Biochemist: The target is the flavodoxin-like domain of S-adenosyl-L-methionine-dependent tRNA 4-demethylwyosine synthase from Schizosaccharomyces pombe.

Target sequence: LCVFYSTLGGTAERYAKQVHEELSSLLQRDDIQLLNLDYVDLSEYFVSCPENAIYLVVLPSYEIESSIDYYLSSLQESFSDFRVPKDPLHGLSGYAVFGLGDMENYPGDKFCYQAIQADKWIKKLGARRLAPLGVVNTQLAPTAQIDALLQWTRSVA

Starting minibinder: SNLPLYNAEELEALFDGKLEALEARLEGRDLTDEEIAAILADAFNEAYGAVDDQDSDELYDIAHGYTSAVVYILAEARRRQRRRQ

This is the structural model for those sequences.
């Protein structure tokens, strides 16, 4: 089981750590990976995959042309590339995405846009969705944010 | 899941009704952060759950449009609330 994240200011990293801790406790496992998308081999995890792995992806909202945009572009390119086997993520047991949004700075259709795109393209790459896209507004009180995050985490466990 | 399959017209009508109900529910109210979090979570679960088993870009875009409208409505309600305070 792999928990992926990308972060600019550290908030997504903190929340991915909480997802990792909650899952480790709920499943009574110490082998759950916590992986920063900036430092993984995207071909290893998203053009091929470990058999029967579960992917959880925690993404903040970013401005265009961020490191997340590169990640999303690579997913979309894999879908369109005839050299990539069809449905390269069909071997996963499943995936789910959680987005951190900011209603003030990224309103309307920009809210959690990167997470929405990841949810779409991971499915198009052949993976089975374990839960609907989870989201939180980072302008809310921290306790409301954590409650939403943990509810989502429990729904995928 | 036991979610019914929708065509695009049916899904748009469903979400339009939900948006009207949400606006009516929020009229003249102050929202707590817990209420906002719950409304967001419910909207995303409903929208993306409704299209989960369908590989349709059109239906996925309709779900995105619905959640975008919910975000806008909540942001406006919160902004009005802060102006009164």
């Amino acid at each position: 089981l792999c928990v992926f994240y990308s972060t600019l200011g550290g908030t997504a990293e903190r929340y991915a750590k909480q997802v990792h801790e909650e899952l480790s406790s709920l499943l009574q496992r110490d082998d759950i990976q916590l992986l920063n998308l900036d430092y993984v081999d995207l071909s290893e995890y998203f053009v091929s995959c470990p058999e029967n792995a579960i992917y959880l992806v925690v993404l903040p909202s970013y401005e265009i042309e961020s490191s997340i945009d590169y990640y999303l572009s690579s997913l979309q390119e894999s879908f369109s590339d005839f050299r990539v086997p069809k449905d390269p993520l069909h071997g996963l047991s499943g995936y789910a995405v959680f987005g951190l949004g900011d209603m003030e700075n990224y309103p309307g259709d920009k809210f959690c846009y990167q997470a929405i795109q990841a949810d779409k393209w991971i499915k198009k790459l052949g993976a089975r969705r374990l839960a609907p896209l989870g989201v939180v507004n980072t302008q809310l009180a921290p306790t409301a944010q954590i409650d939403a995050l943990l509810q989502w985490t429990r729904s995928v466990a | 899941s036991n979610l019914p399959l929708y065509n695009a017209e049916e899904l748009e009508a469903l979400f339009d009704g939900k948006l009207e109900a949400l606006e009516a529910r929020l009229e003249g109210r102050d929202l707590t952060d817990e209420e906002i979090a719950a409304i967001l979570a419910d909207a995303f679960n409903e929208a993306y759950g409704a299209v989960d088993d369908q590989d349709s870009d059109e239906l996925y875009d309709i779900a995105h449009g619905y959640t975008s409208a919910v975000v806008y409505i909540l942001a406006e309600a919160r902004r009005r609330q802060r102006r009164r305070q």

Every structure and binding outcome here comes from computation rather than experiment.

For the first round, should the binder mutations D57E+Y60F count as a gain of binding?

Structural biologist: No, predicted binding is about the same, so the start remains the working design. In the binder's third helix, the longer E57 keeps the salt bridge to target K124 and adds one to K120. F60 still rests against target I116 and K120, but without the tyrosine hydroxyl it loses hydrogen bonds to D119 and the I116 backbone. Gain and loss may cancel.

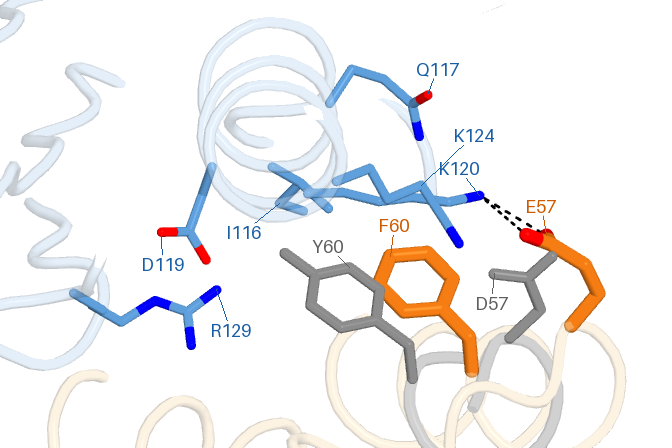
D57E+Y60F near target I116, D119, K120 and K124, with old side chains gray, new ones orange and target residues blue. In every panel, a dashed line is a polar contact in that particular model; the text goes by what most predictions agree on, which may be fewer bonds.

Biochemist: Does S68G tend to improve binding or spoil it?

Structural biologist: It seems to do neither in the predictions, and is set aside. Serine lies against target loop residues G108 and D109, which glycine only grazes. Binder Y72 now meets target P107 and G108, perhaps compensating.

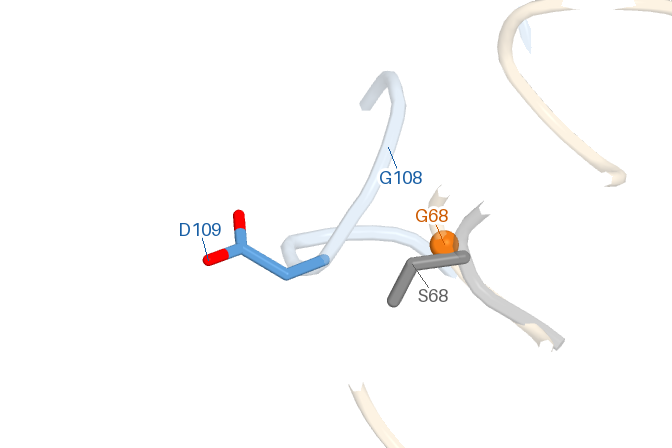
S68G beside target G108 and D109.

Biochemist: Any binding penalty from V71Y+L74I?

Structural biologist: Yes, a large predicted penalty. Binder V71 and L74 both touch target M103, and V71 also meets F111. The variant cannot be placed reliably, so its contacts are unknown. Tyrosine may be too bulky for this hydrophobic patch, though the mutations are not separated.

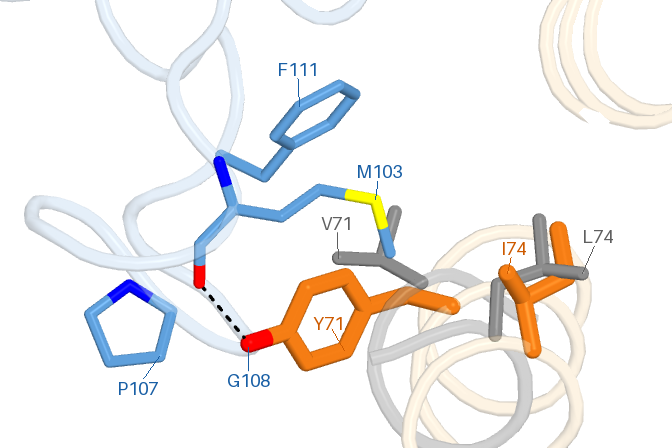
V71Y+L74I with target M103, P107, G108 and F111.

Biochemist: Is it true, as my colleague thinks, that Y60R+V71H binds more poorly than the working design?

Structural biologist: Yes, it is predicted to bind far more poorly, with no dependable bound arrangement. Arginine would bring positive charge to where binder Y60 lies against target K120, and histidine would put a polar ring by target M103 and F111. Either could be responsible.

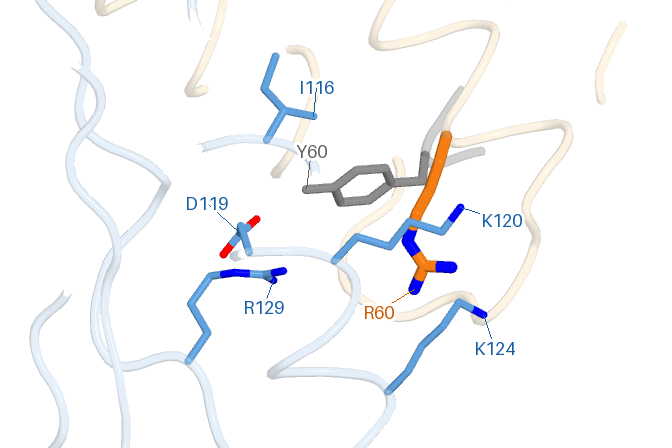
Y60R near target I116, D119, K120 and K124.

Biochemist: Should D33F+S68N be considered a gain-of-binding variant?

Structural biologist: No, it loses heavily in predicted binding, and its placement is uncertain. In the binder's second helix, D33 contacts target L140 and A141 and hydrogen-bonds to the A141 backbone. A phenylalanine side chain cannot make that bond, while asparagine at 68 may crowd the target loop at G108.

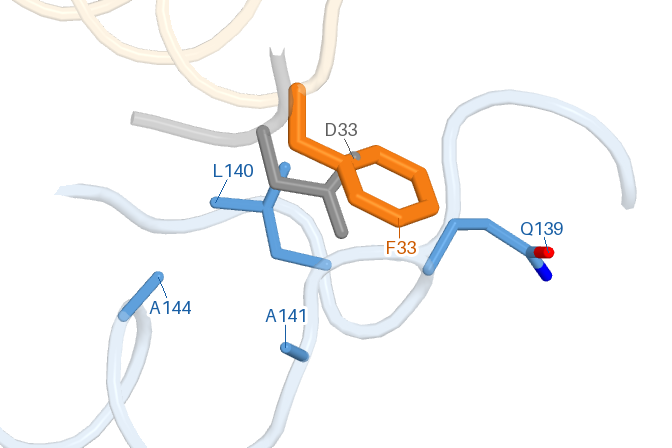
D33F beside target Q139, L140 and A141.

Biochemist: Could you tell me whether D33W+S68Q tends to help or harm binding?

Structural biologist: It harms modelled binding severely, and no convincing complex emerges. Both side chains are larger still. Losing the aspartate's hydrogen bond or overfilling the space beside target G108 and D109 could explain it.

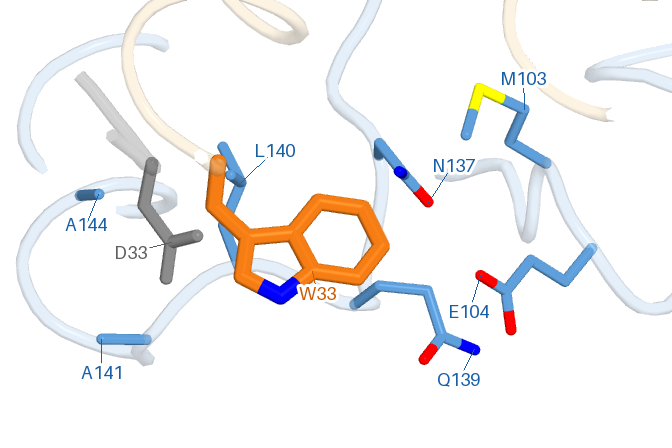
D33W with target N137, Q139, L140 and A141.

Biochemist: Does F44L+L74F carry a binding penalty?

Structural biologist: Yes, a steep one is expected. Binder F44 sits against the hydrophobic target residues F111, L133 and V135. Leucine would fill less of that space, while phenylalanine at 74 adds bulk by target M103. With no trustworthy structure for the variant, both explanations remain guesses.

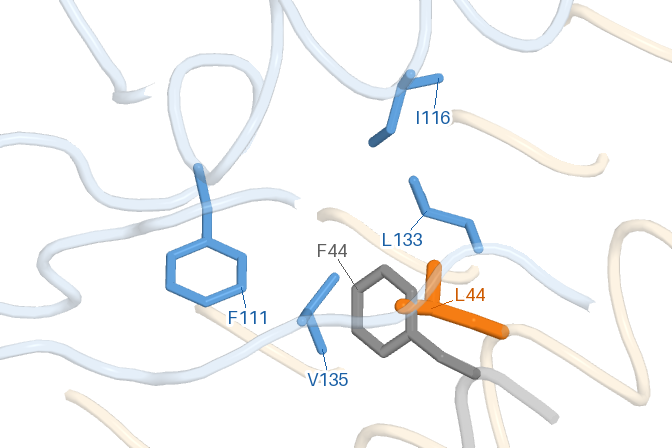
F44L among target F111, I116, L133 and V135.

Biochemist: For D33V+R78T, my colleague expects weaker binding than the working design. Your opinion?

Structural biologist: The prediction agrees with your colleague. V33 loses the hydrogen bond to target A141 and only brushes L140. Binder R78 has just a glancing contact with target Q139 and L140, and threonine makes no lasting one. Farther away, binder H64 lets go of target D109, so the cost may be spread across the interface.

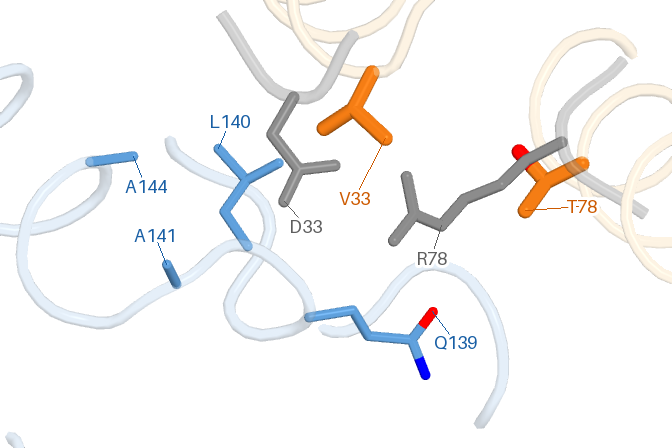
D33V+R78T near target Q139, L140 and A141.

Biochemist: Is N45L+R78Y a gain-of-binding variant?

Structural biologist: No, the computed effect is neutral, and the start is still the working design. Both positions go from marginal to firmer contact: L45 meets target P132, while Y78 lies against target Q139 and L140 and hydrogen-bonds to the Q139 backbone. However, binder Y60 loses its hold on target I116 and D119, which may offset those additions.

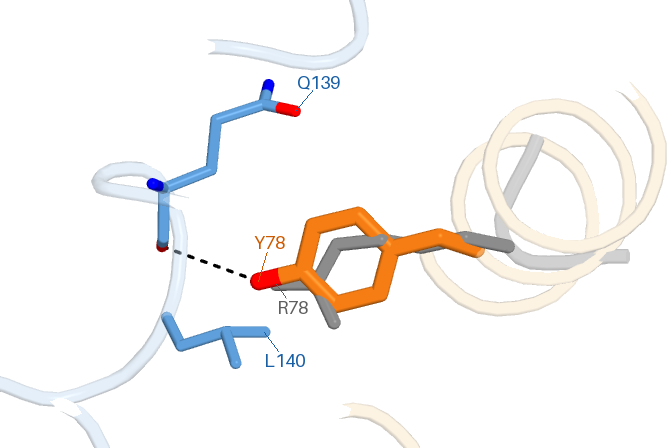
R78Y beside target Q139 and L140.

Biochemist: Would D33I+A37V tend to improve or spoil binding?

Structural biologist: It is predicted to spoil it badly. V37 reaches target L140 better than alanine does, but I33 hardly meets L140 and loses the A141 hydrogen bond, and binder I36 shifts from target L140 to M103. Every variant replacing D33 fares worse, suggesting that its small polar side chain matters, although each carries a second mutation.

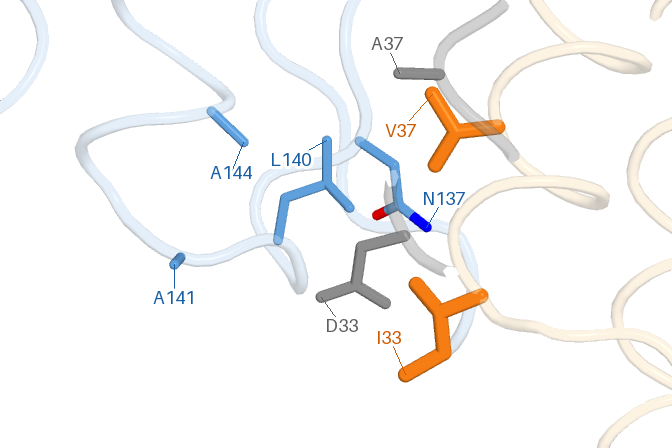
D33I+A37V with target N137, L140 and A141.

Biochemist: Any cost to binding from A41Q?

Structural biologist: None; it's a predicted bonus, and this becomes the working design. Alanine makes no consistent target contact. Glutamine reaches from the second helix to a target strand, lying against G134 and hydrogen-bonding to the backbone of L133 and V135. Its amide can both donate and accept hydrogen bonds, which suits exposed strand backbone and probably explains the gain.

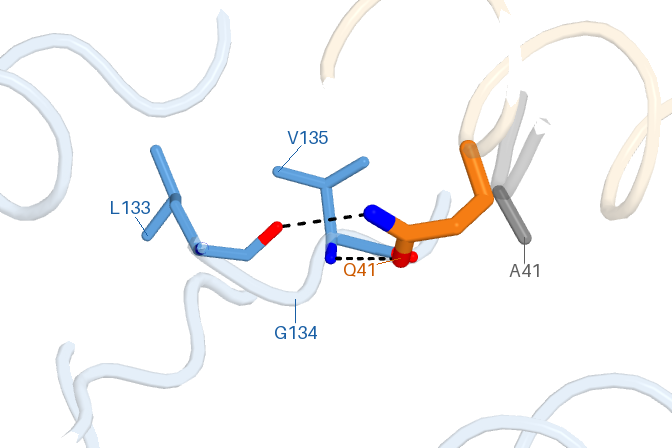
A41Q beside target L133, G134 and V135.

Biochemist: Does Q41N+L74I bind more poorly than this new working design, as my colleague suspects?

Structural biologist: Yes, modelled binding is weaker. Asparagine, one carbon shorter, keeps the hydrogen bond to target V135 but loses the one to L133. I74 still touches target M103, though binder A75 no longer does. Reach at 41 seems important, but L74I may share the blame.

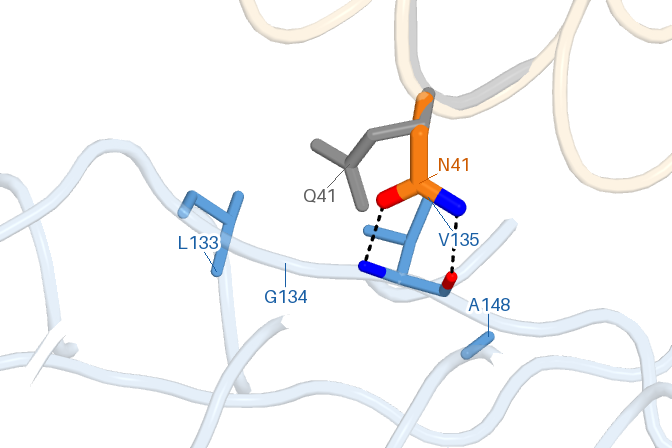
Q41N near target L133, G134 and V135.

Biochemist: Should L40D be counted as gaining binding?

Structural biologist: No, predicted binding falls sharply, leaving no reliable docking position. Binder L40 nestles among target M103, F111 and V135. Aspartate removes that hydrophobic contact and holds a charge close to the helix, where it probably has trouble reaching water.

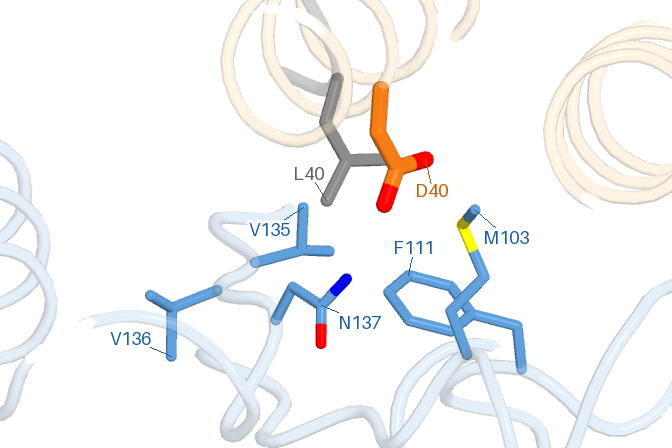
L40D among target M103, F111 and V135.

Biochemist: I'd like to know whether Y48F+D57E tends to improve or spoil binding.

Structural biologist: It improves predicted binding, and both mutations join the working design. F48 keeps the contact with target I116 while shedding a hydroxyl. Binder D57 at this stage pairs only with target K120, whereas E57 reaches both K120 and K124. That could explain the gain, but D57E is also part of the neutral first round, so I can't credit it alone.

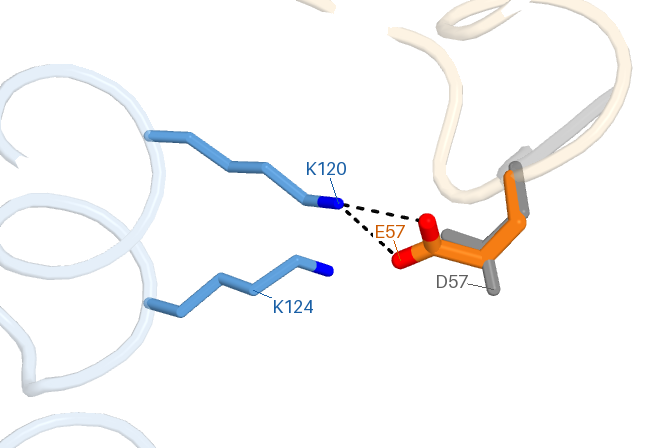
D57E with target K120 and K124.

Biochemist: Is there a binding penalty for L40E+Y60F?

Structural biologist: None is predicted, and no bonus either, so neither is kept. E40 gives up leucine's hydrophobic packing and only skims target V135, N137 and L140. F60 trades a backbone hydrogen bond to target I116 for packing against that residue. Glutamate may be long enough to carry its charge toward water, unlike aspartate, but the contacts don't really explain this tolerance.

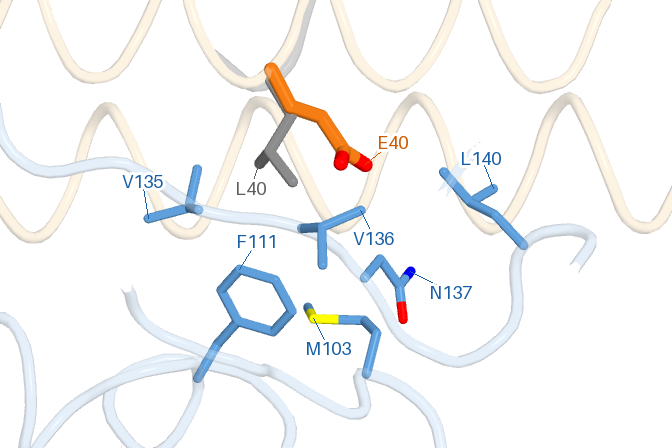
L40E near target M103, F111, V135, N137 and L140.

Biochemist: With Y60F+S68G, my colleague expects poorer binding than the working design. Do you agree?

Structural biologist: No, it is expected to bind slightly more strongly, and both are carried forward. F60 lies against target I116 and K120, while G68 has little contact with target G108 and D109. Each gives up a hydrogen bond to target backbone, so the small gain has no obvious source in the contacts. Both appear in neutral rounds earlier, suggesting that context matters.

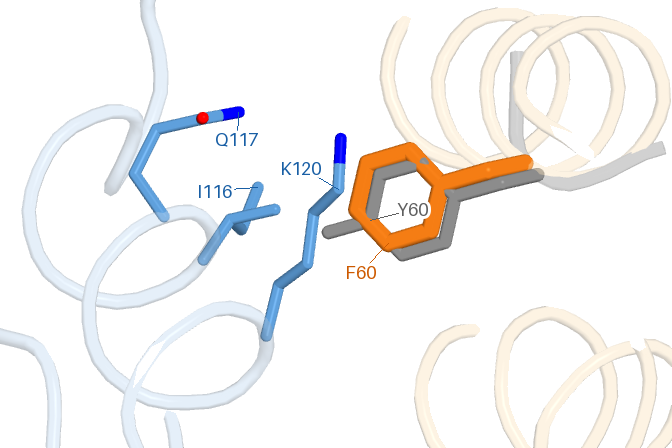
Y60F beside target I116, Q117 and K120.

Biochemist: Does G68L+A75I qualify as a gain-of-binding variant?

Structural biologist: No, it loses binding in the model. L68 restores contact with target G108 and D109, and I75 touches target M103 as alanine does. But binder H64 loses its hydrogen bond and packing with D109, and binder L40 parts from M103. The larger side chains may wedge the surfaces apart.

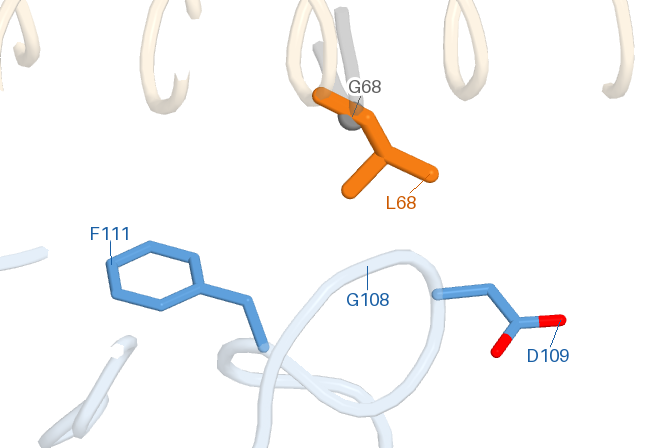
G68L with target G108, D109 and F111.

Biochemist: Is I36W+D53R likely to improve binding or spoil it?

Structural biologist: It improves computed binding and becomes the working design. The local contacts don't explain why: W36 touches target L140 less than isoleucine does, and R53, in a binder loop, loses the aspartate's salt bridge to target K123. Elsewhere, binder L40 gains target V136, and binder V71 regains target P107 and G108, so the binder may seat itself better overall.

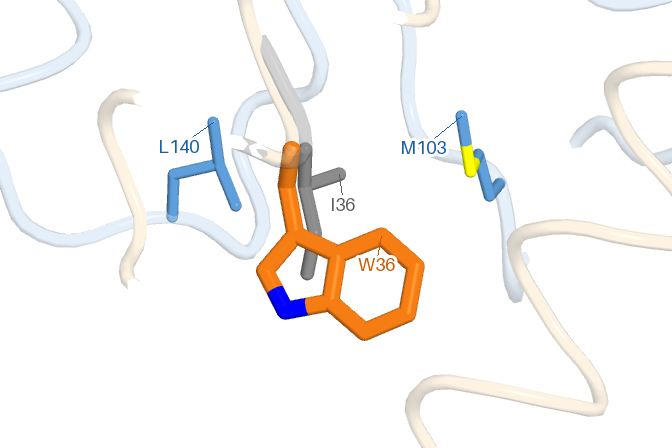
I36W near target M103 and L140.

Biochemist: Which design is best overall?

Structural biologist: This one, carrying I36W+A41Q+Y48F+D53R+D57E+Y60F+S68G. It is predicted to bind far better than the start, with a confidently modelled interface.

Final sequence: SNLPLYNAEELEALFDGKLEALEARLEGRDLTDEEWAAILQDAFNEAFGAVDRQDSEELFDIAHGYTGAVVYILAEARRRQRRRQ

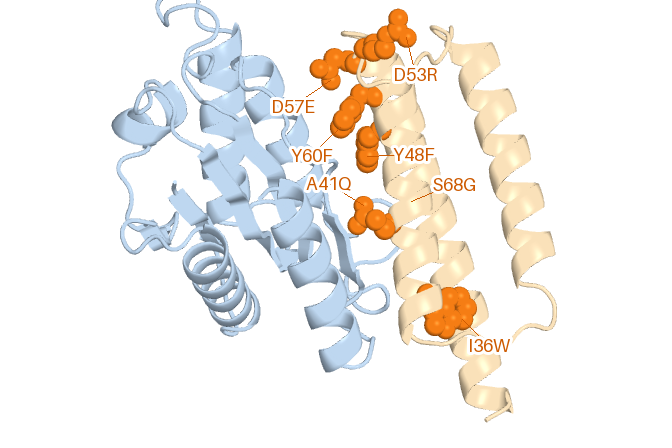
The final complex, with the target pale blue, the binder pale orange and side chains that differ from the start as orange spheres.

Biochemist: So what does this target want from a binder?

Structural biologist: The predictions favor a hydrophobic face built from two helices. Binder L40 and F44 cover target F111 and V135, the rings of F48 and F60 meet target I116, and the aliphatic V71, L74 and A75 surround target M103.

They also favor polar side chains that reach target backbone: binder D33 to A141, H64 to D109, and Q41 to L133 and V135. That glutamine is the only gain traced to a single mutation. Acidic binder residues D52, D55 and E57 complement the target's basic patch of K120, K123, K124 and R129. Binder W36 and R53 are favored as a pair, for unclear reasons.

The predictions argue against aspartate at binder position 40. On the less certain evidence of paired mutations, they also disfavor hydrophobic replacements for D33, shorter side chains at 41 or 44, polar rings at 71, and anything larger than glycine or serine at 68.